# Mutating a minibinder against a methyltransferase domain protein

The target was the methyltransferase type 11 domain-containing protein from Candidatus Contendobacter odensis.

Target sequence: MNTFKKSEPWYATEEIIRKYMTKARPYLCGRMLDAGCGNQRYKEMFKFDDYVGLEVNDRFRPDVVGDLRYMPFKNEEFDSILNNQVLEHIDDTHKVFSEFYRLLKPGGYLCITVPFISRIHEVPHDYWRISEYGIRYLFEKHGFKEIEITNMGGFLTTQAYLWQFWLWERLASNSLSRSIRKPLMWIGNHIFLFLHCIDRDRSTPFNYIAIGKKFSSMV

Starting minibinder sequence: SFEDYLKSLLNEDGSLSKASVKELFDKLNEAIDKFDESEDEDAYEDVLEKMFQALVMFGIKGGFSPEDAKKFAKMMKDFFKAHANM

In silico complex, binder last:
Amino acid sequence: MNTFKKSEPWYATEEIIRKYMTKARPYLCGRMLDAGCGNQRYKEMFKFDDYVGLEVNDRFRPDVVGDLRYMPFKNEEFDSILNNQVLEHIDDTHKVFSEFYRLLKPGGYLCITVPFISRIHEVPHDYWRISEYGIRYLFEKHGFKEIEITNMGGFLTTQAYLWQFWLWERLASNSLSRSIRKPLMWIGNHIFLFLHCIDRDRSTPFNYIAIGKKFSSMV
Amino acid sequence: SFEDYLKSLLNEDGSLSKASVKELFDKLNEAIDKFDESEDEDAYEDVLEKMFQALVMFGIKGGFSPEDAKKFAKMMKDFFKAHANM
Repeated sequence: MNTFKKSEPWYATEEIIRKYMTKARPYLCGRMLDAGCGNQRYKEMFKFDDYVGLEVNDRFRPDVVGDLRYMPFKNEEFDSILNNQVLEHIDDTHKVFSEFYRLLKPGGYLCITVPFISRIHEVPHDYWRISEYGIRYLFEKHGFKEIEITNMGGFLTTQAYLWQFWLWERLASNSLSRSIRKPLMWIGNHIFLFLHCIDRDRSTPFNYIAIGKKFSSMV
Repeated sequence: SFEDYLKSLLNEDGSLSKASVKELFDKLNEAIDKFDESEDEDAYEDVLEKMFQALVMFGIKGGFSPEDAKKFAKMMKDFFKAHANM
């Protein structure tokens, strides 16, 4: 369930990400690792046998506190791994991908979501905007096959995203702007979702979802 | 009525009343806060009505006739209602 209010700038973005996350449902099953789980907002979307939430920040009260570069699990422990909106915050992406591969059983799936045309957030730990070709390179470099990369939105969606957050930041500066901020975000979220609904462009996405498989008997 | 609403927005000289503008935004934000808590249809309809009123005010401030401001506000209200669950 979307935890943001229609009067908040994140509402439409979260709705869109959740809709694309449904593409991961057939792949995220069995013993599932949610690597960088945060508040576990997406846990209820998946039909797993067992779920393990890993997060470096103990304030989120994960099942396991740990660093994605050095995850405290056995080789081939998981049937599937989700890494949602986390990779851009990790400096050593190759180390993280090698850990994903190590932790997956043969035949298991990795699903990643990452920003592309998106504003800087979580300063100073925001290192990467990785294009679809960079994502494919990381998957291939680390042995993943059957790689599917899907653009989240395009020109209309990304414009709506950029305008929404630009307005939000500008409208926080004085008492008048605070009075109109919620109404404008409310309007903006409706327009944002509508523009996304009709958006047919694939060249300027604000986010990606990518899924790759660890094959049995991979050499 | 719409005519009564228009009279409530305006000073005797036809300019927008500063007090009525503030009151409208206060009521609109209150309606939004109520919907954010309950998420029920009646609360949503209240947001739509207050939003309609705010859009009329902005149209008049922008130099449109009250009739044209009303038509635009109704179009936007209908859009929000049609896409409430998008």

All structures and binding changes were computed rather than measured, with each variant judged by how a structure prediction model scored its interface.

## Step 1: Asp36Glu

Asp36Glu, in the binder's second helix, was predicted to weaken binding. Asp36 had rested against target Lys5, hydrogen bonding to it through the binder backbone, and had also hydrogen bonded to target Ser7. With glutamate, the binder could not be placed reliably. Since the charge was unchanged, the extra methylene may have fitted poorly beside this target loop. The starting design remained the parent sequence.

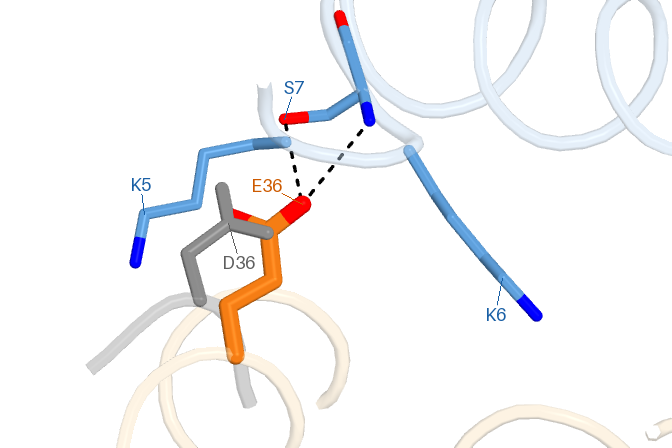
Asp36Glu beside target Lys5, Lys6 and Ser7, with the old side chain in gray, the new one in orange and target residues in blue. Throughout, dashed lines are the polar contacts of just the one model drawn; the discussion ignores those that don't recur across predictions.

## Step 2: Lys22Gln

Predicted affinity was higher with Lys22Gln, also in helix 2. The lysine had made no lasting contact with the target, whereas glutamine formed a hydrogen bond to target Ser179. A neutral amide can either donate to or accept from a serine hydroxyl, and the new bond plausibly explained the gain. This variant became the parent sequence.

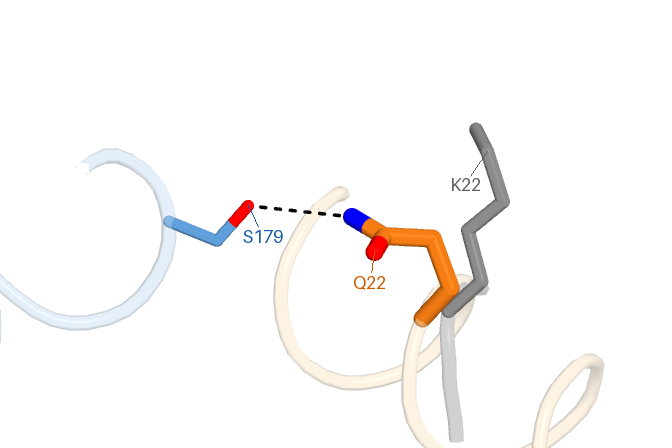
Lys22Gln shown with target Ser179.

## Step 3: Phe25Tyr

Phe25Tyr, in helix 2, gave a poorer predicted binder than the parent sequence. Phe25 had lain against target Ser179 and Ile180. Tyrosine kept those contacts and also reached target Leu176, so touching more of the target was not enough. One possible cost was bringing a hydroxyl near leucine and isoleucine side chains, which cannot hydrogen bond to it. The mutation was dropped.

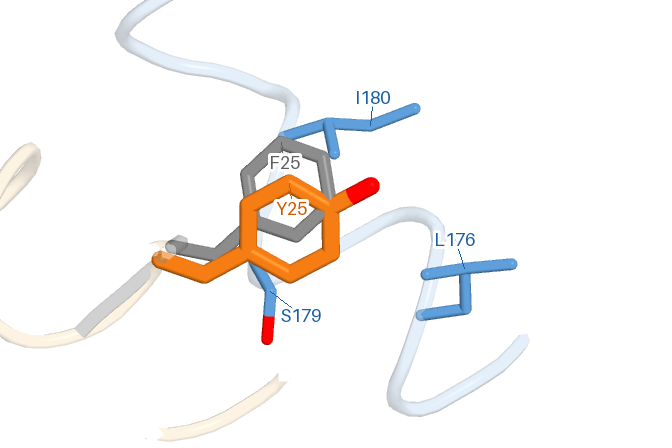
Phe25Tyr near target Leu176, Ser179 and Ile180.

## Step 4: Gln53Lys

With Gln53Lys, in helix 3, computed binding went up. Neither glutamine nor lysine touched the target consistently, so the contacts did not explain the result. An indirect effect on the binder's helices or charge was possible. Lys53 joined Gln22 in the parent sequence.

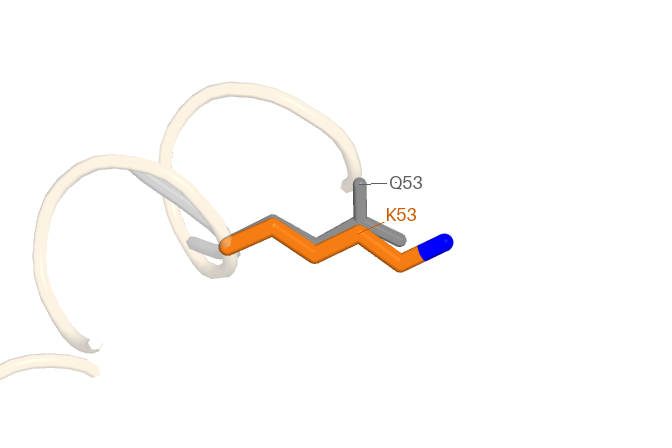
Gln53Lys, with no target residue close enough to be drawn.

## Step 5: Asp36Glu

Asp36Glu, tried on the updated parent sequence, was far inferior by the score. Glu36 still leaned on target Lys5 and hydrogen bonded to target Ser7, now including its backbone, but the bond from the binder backbone to Lys5 was gone. Elsewhere, the backbone of binder Met86 gained a hydrogen bond to target Lys6, while binder Tyr44 lost its bond to target His190. The longer side chain may have nudged the binder out of its preferred position. Asp36 was kept.

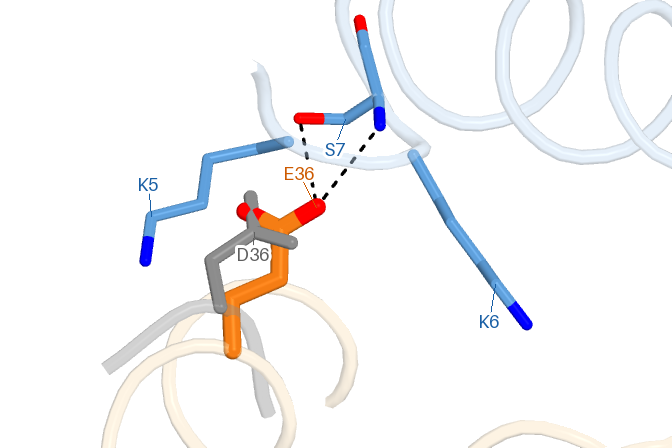
Asp36Glu next to target Lys5, Lys6 and Ser7.

## Step 6: Leu28Tyr

Computed binding went down sharply with Leu28Tyr, in helix 2. Leu28 had made a nonpolar contact with the ring of target Pro183, and the tyrosine variant had no dependable modelled arrangement on the target. A larger, rigid side chain with a polar tip probably did not fit the space that leucine filled. The parent sequence was unchanged.

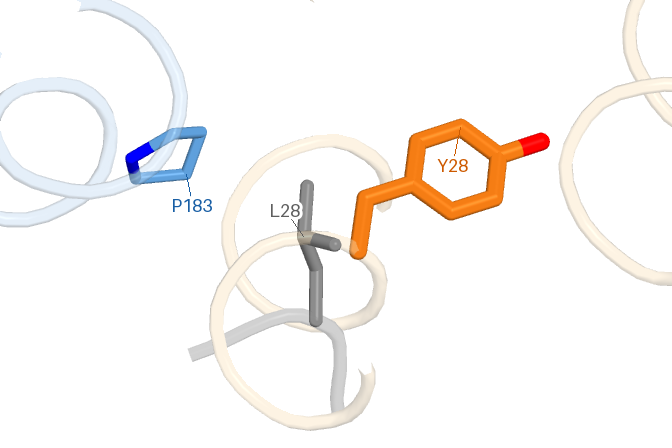
Leu28Tyr laid onto the parent sequence's pose, with target Pro183.

## Step 7: Phe25His

Phe25His was predicted to weaken binding greatly. Where phenylalanine had covered target Ser179 and Ile180, histidine left the binder's placement uncertain. Imidazole is aromatic but much more polar than a phenyl ring. Together with the tyrosine result, this suggested that the patch around target Ile180 favored a nonpolar partner. Histidine was not carried forward.

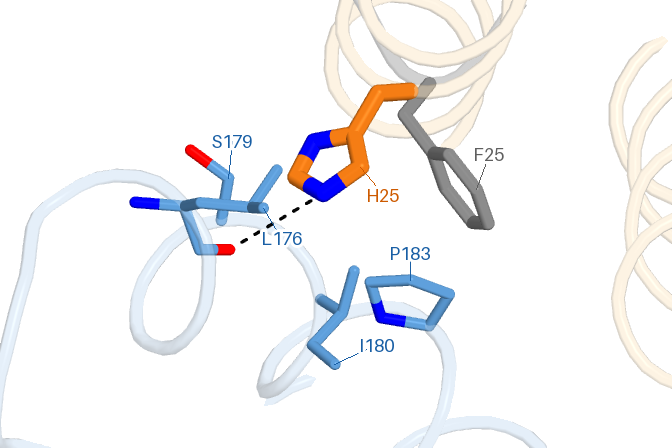
Phe25His among target Leu176, Ser179, Ile180 and Pro183.

## Step 8: Asp36Pro

Asp36Pro made a much poorer predicted binder. The complex was too uncertain to show what replaced the hydrogen bonds from Asp36 to target Lys5 and Ser7. Proline has neither a polar side chain nor a backbone NH, and it restricts the backbone, so it may have both removed bonding groups and distorted helix 2. The parent sequence retained aspartate.

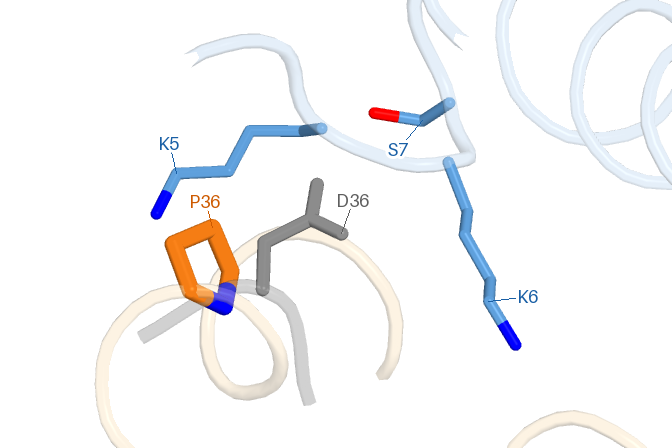
Asp36Pro overlaid on the parent sequence's pose, beside target Lys5, Lys6 and Ser7.

## Step 9: Met86Tyr

Predicted affinity was about the same after Met86Tyr, at the binder's C-terminus. Methionine had touched target Leu193, Phe194 and Cys197, while tyrosine reached only Leu193 and Phe194. Its broad ring may have made up for the lost cysteine contact, and a terminal loop often has room to adjust. With no clear gain, Met86 stayed.

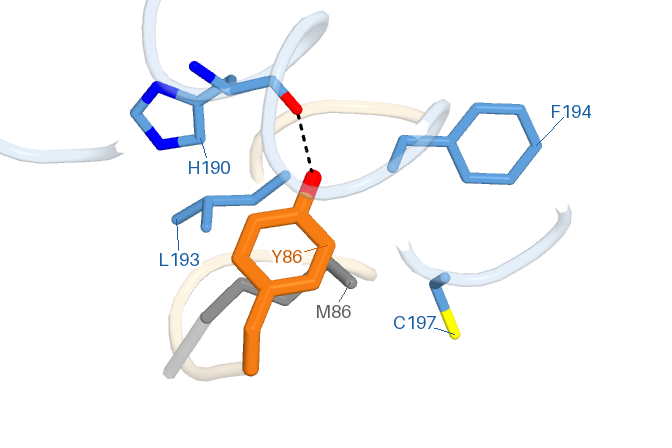
Met86Tyr with target His190, Leu193, Phe194 and Cys197.

## Step 10: Phe80Tyr

Phe80Tyr, in helix 4, sent computed binding far down. Phe80 had nestled against Trp186, Ile187 and His190 on one face of a target helix. Adding only a hydroxyl left the model unable to settle the binder with confidence. The site probably lacked either the room for that group or a suitably placed hydrogen bond partner. The mutation was discarded.

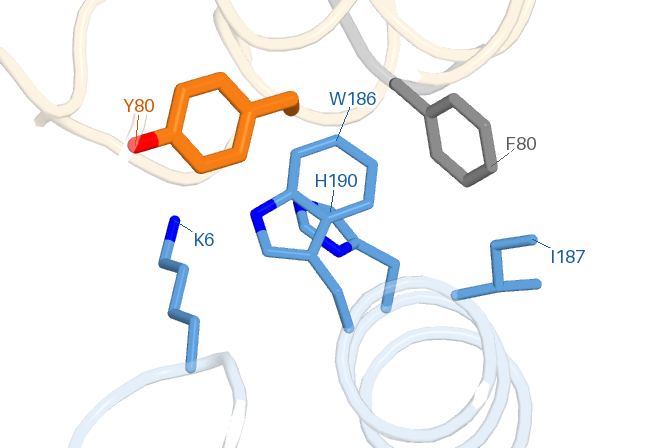
Phe80Tyr laid onto the parent sequence's pose, near target Lys6, Trp186, Ile187 and His190.

## Step 11: Phe80His

For Phe80His, predicted affinity was much lower. Again no reliable complex emerged. The smaller, more polar ring was presumably a poor substitute for phenylalanine against target Trp186 and Ile187. Both replacements at this position pointed to a need for a hydrophobic surface, which aromatic character alone did not supply. Phe80 remained in the parent sequence.

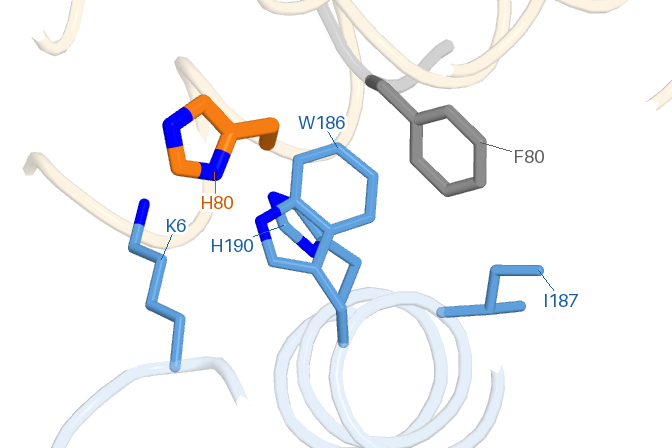
Phe80His superimposed on the parent sequence's pose, with target Lys6, Trp186, Ile187 and His190.

## Step 12: Met51Ser

Met51Ser, in helix 3, was far inferior to the parent sequence by the score. Methionine had spanned target Pro183, Trp186 and Ile187, but serine only grazed the latter two. Binder Ile32 picked up a contact with target Trp186, and binder Met76 one with target Ile191, while binder Met86 lost target Leu193. These shifts apparently could not compensate for a small polar residue in the middle of a hydrophobic interface. Met51 was retained.

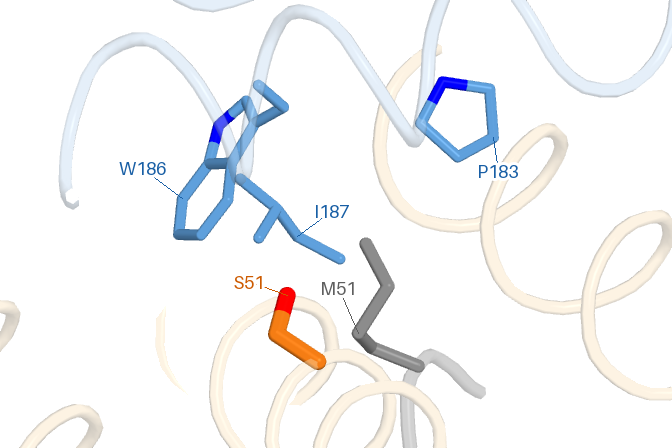
Met51Ser facing target Pro183, Trp186 and Ile187.

## Step 13: Phe25Leu

Phe25Leu was predicted to strengthen binding. Leucine preserved the contacts with target Ser179 and Ile180, and binder Phe58, in helix 3, now reached Ile180 as well. Unlike tyrosine and histidine, leucine added no polar group, and its smaller size may have let Phe58 close in on the target. Leu25 entered the parent sequence alongside Gln22 and Lys53.

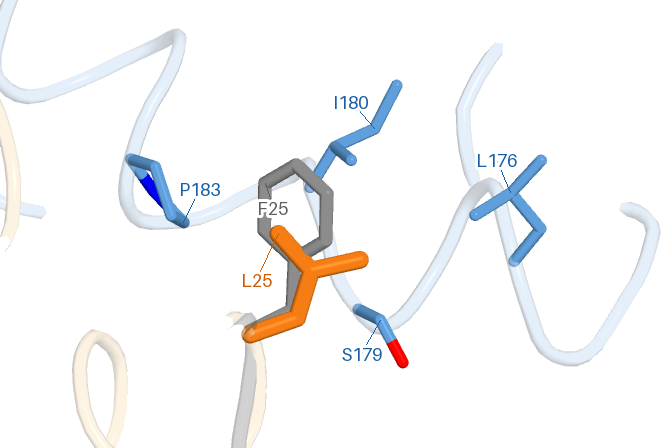
Phe25Leu beside target Leu176, Ser179, Ile180 and Pro183.

## Step 14: Asp36Glu

On the parent sequence carrying Leu25, Asp36Glu lowered predicted affinity. This time glutamate kept all of aspartate's contacts with target Lys5 and Ser7 and added a hydrogen bond to the Ser7 backbone. As in step 5, however, binder Tyr44 lost its hydrogen bond to target His190. The repeat suggested that accommodating the longer side chain carried a cost elsewhere in the interface. The mutation was not kept.

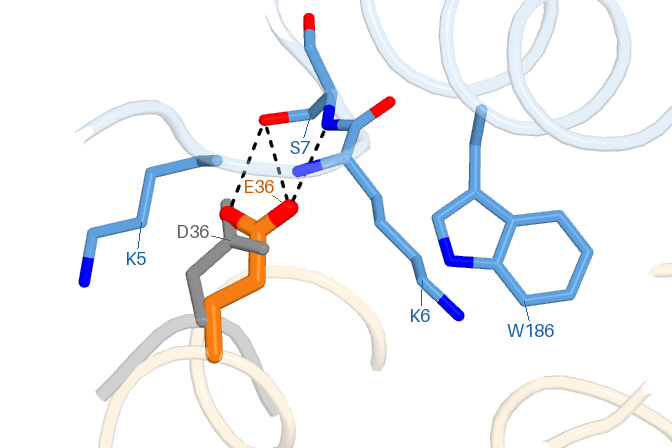
Asp36Glu with target Lys5, Lys6, Ser7 and Trp186.

## Step 15: Ile32Leu

Ile32Leu, in helix 2, left computed binding essentially level. Isoleucine had contacted target Pro183, and leucine extended this to target Lys182 and Trp186. The two isomers are similar in size and hydrophobicity, so the swap may simply have spread comparable packing over more neighbors. The parent sequence kept Ile32.

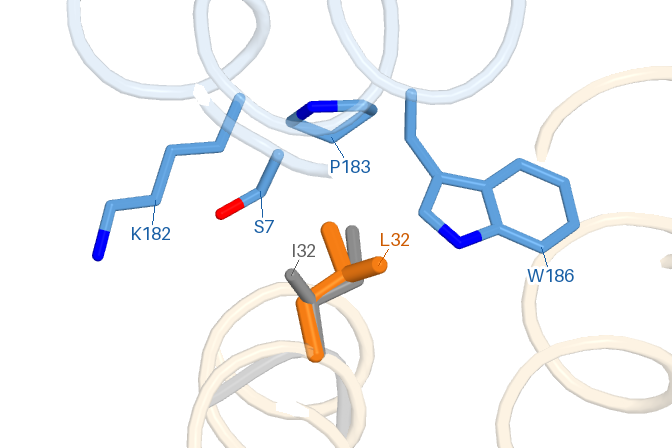
Ile32Leu near target Ser7, Lys182, Pro183 and Trp186.

## Step 16: Tyr5Phe

Tyr5Phe, in the binder's first helix, made no appreciable difference to predicted affinity. Neither residue had a persistent contact with the target, so the hydroxyl probably contributed little to the interface. The mutation was not adopted.

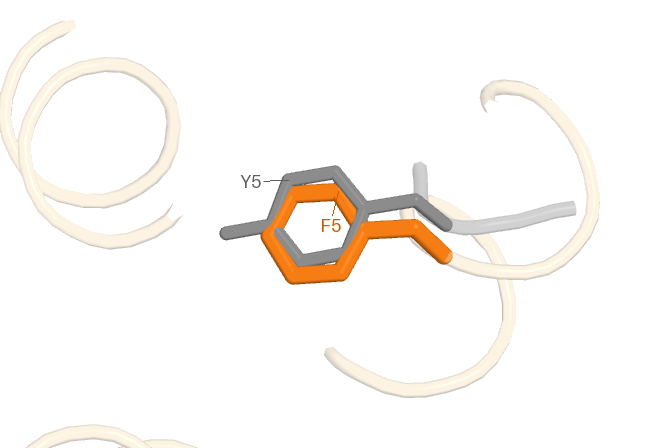
Tyr5Phe, with no target residue near enough to be shown.

## The final design

The best design was the one from step 13, carrying Lys22Gln, Phe25Leu and Gln53Lys. It was a far better predicted binder than the starting design, and its interface was modelled with confidence.

Final sequence: SFEDYLKSLLNEDGSLSKASVQELLDKLNEAIDKFDESEDEDAYEDVLEKMFKALVMFGIKGGFSPEDAKKFAKMMKDFFKAHANM

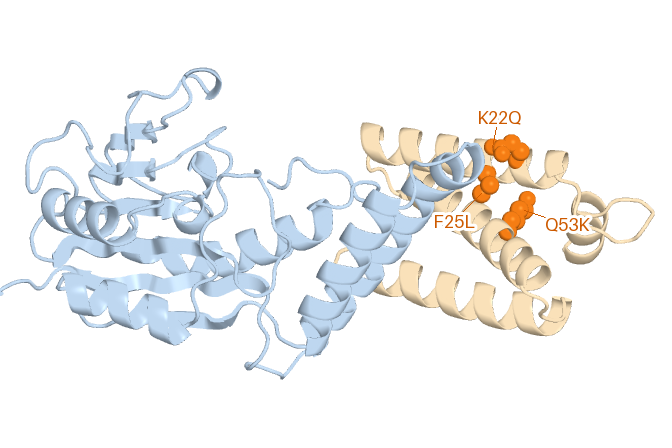
The whole final complex, with the target in pale blue, the binder in pale orange and the side chains that differ from the start as orange spheres.

## What the predictions favored

The predictions favored a hydrophobic binder face along the target's helical surface from Ile180 to Cys197. At its center, binder Met51 and Phe80 supplied large nonpolar side chains against target Trp186 and Ile187, while binder Leu28 met target Pro183. Around target Ile180, leucine was the preferred residue of those tried at binder position 25, supported by binder Phe58. Binder Val47, Phe79 and His83 extended the packing but were not varied. Binder position 32 accepted isoleucine or leucine, and position 86 methionine or tyrosine.

At the edges, the predictions favored polar side chains of suitable reach: binder Gln22 for target Ser179, and the short binder Asp36 for target Lys5 and Ser7. Binder Asn29 hydrogen bonded to the target Ser179 backbone, binder Asp33 formed a salt bridge with target Lys182, and binder Tyr44 hydrogen bonded to target His190, although none was tested directly. Lysine was favored at binder position 53 without a steady target contact.

The changes to avoid in the binder, by these predictions, were rings bearing polar groups at positions 25, 28 and 80, a small polar residue at 51, and glutamate or proline at 36.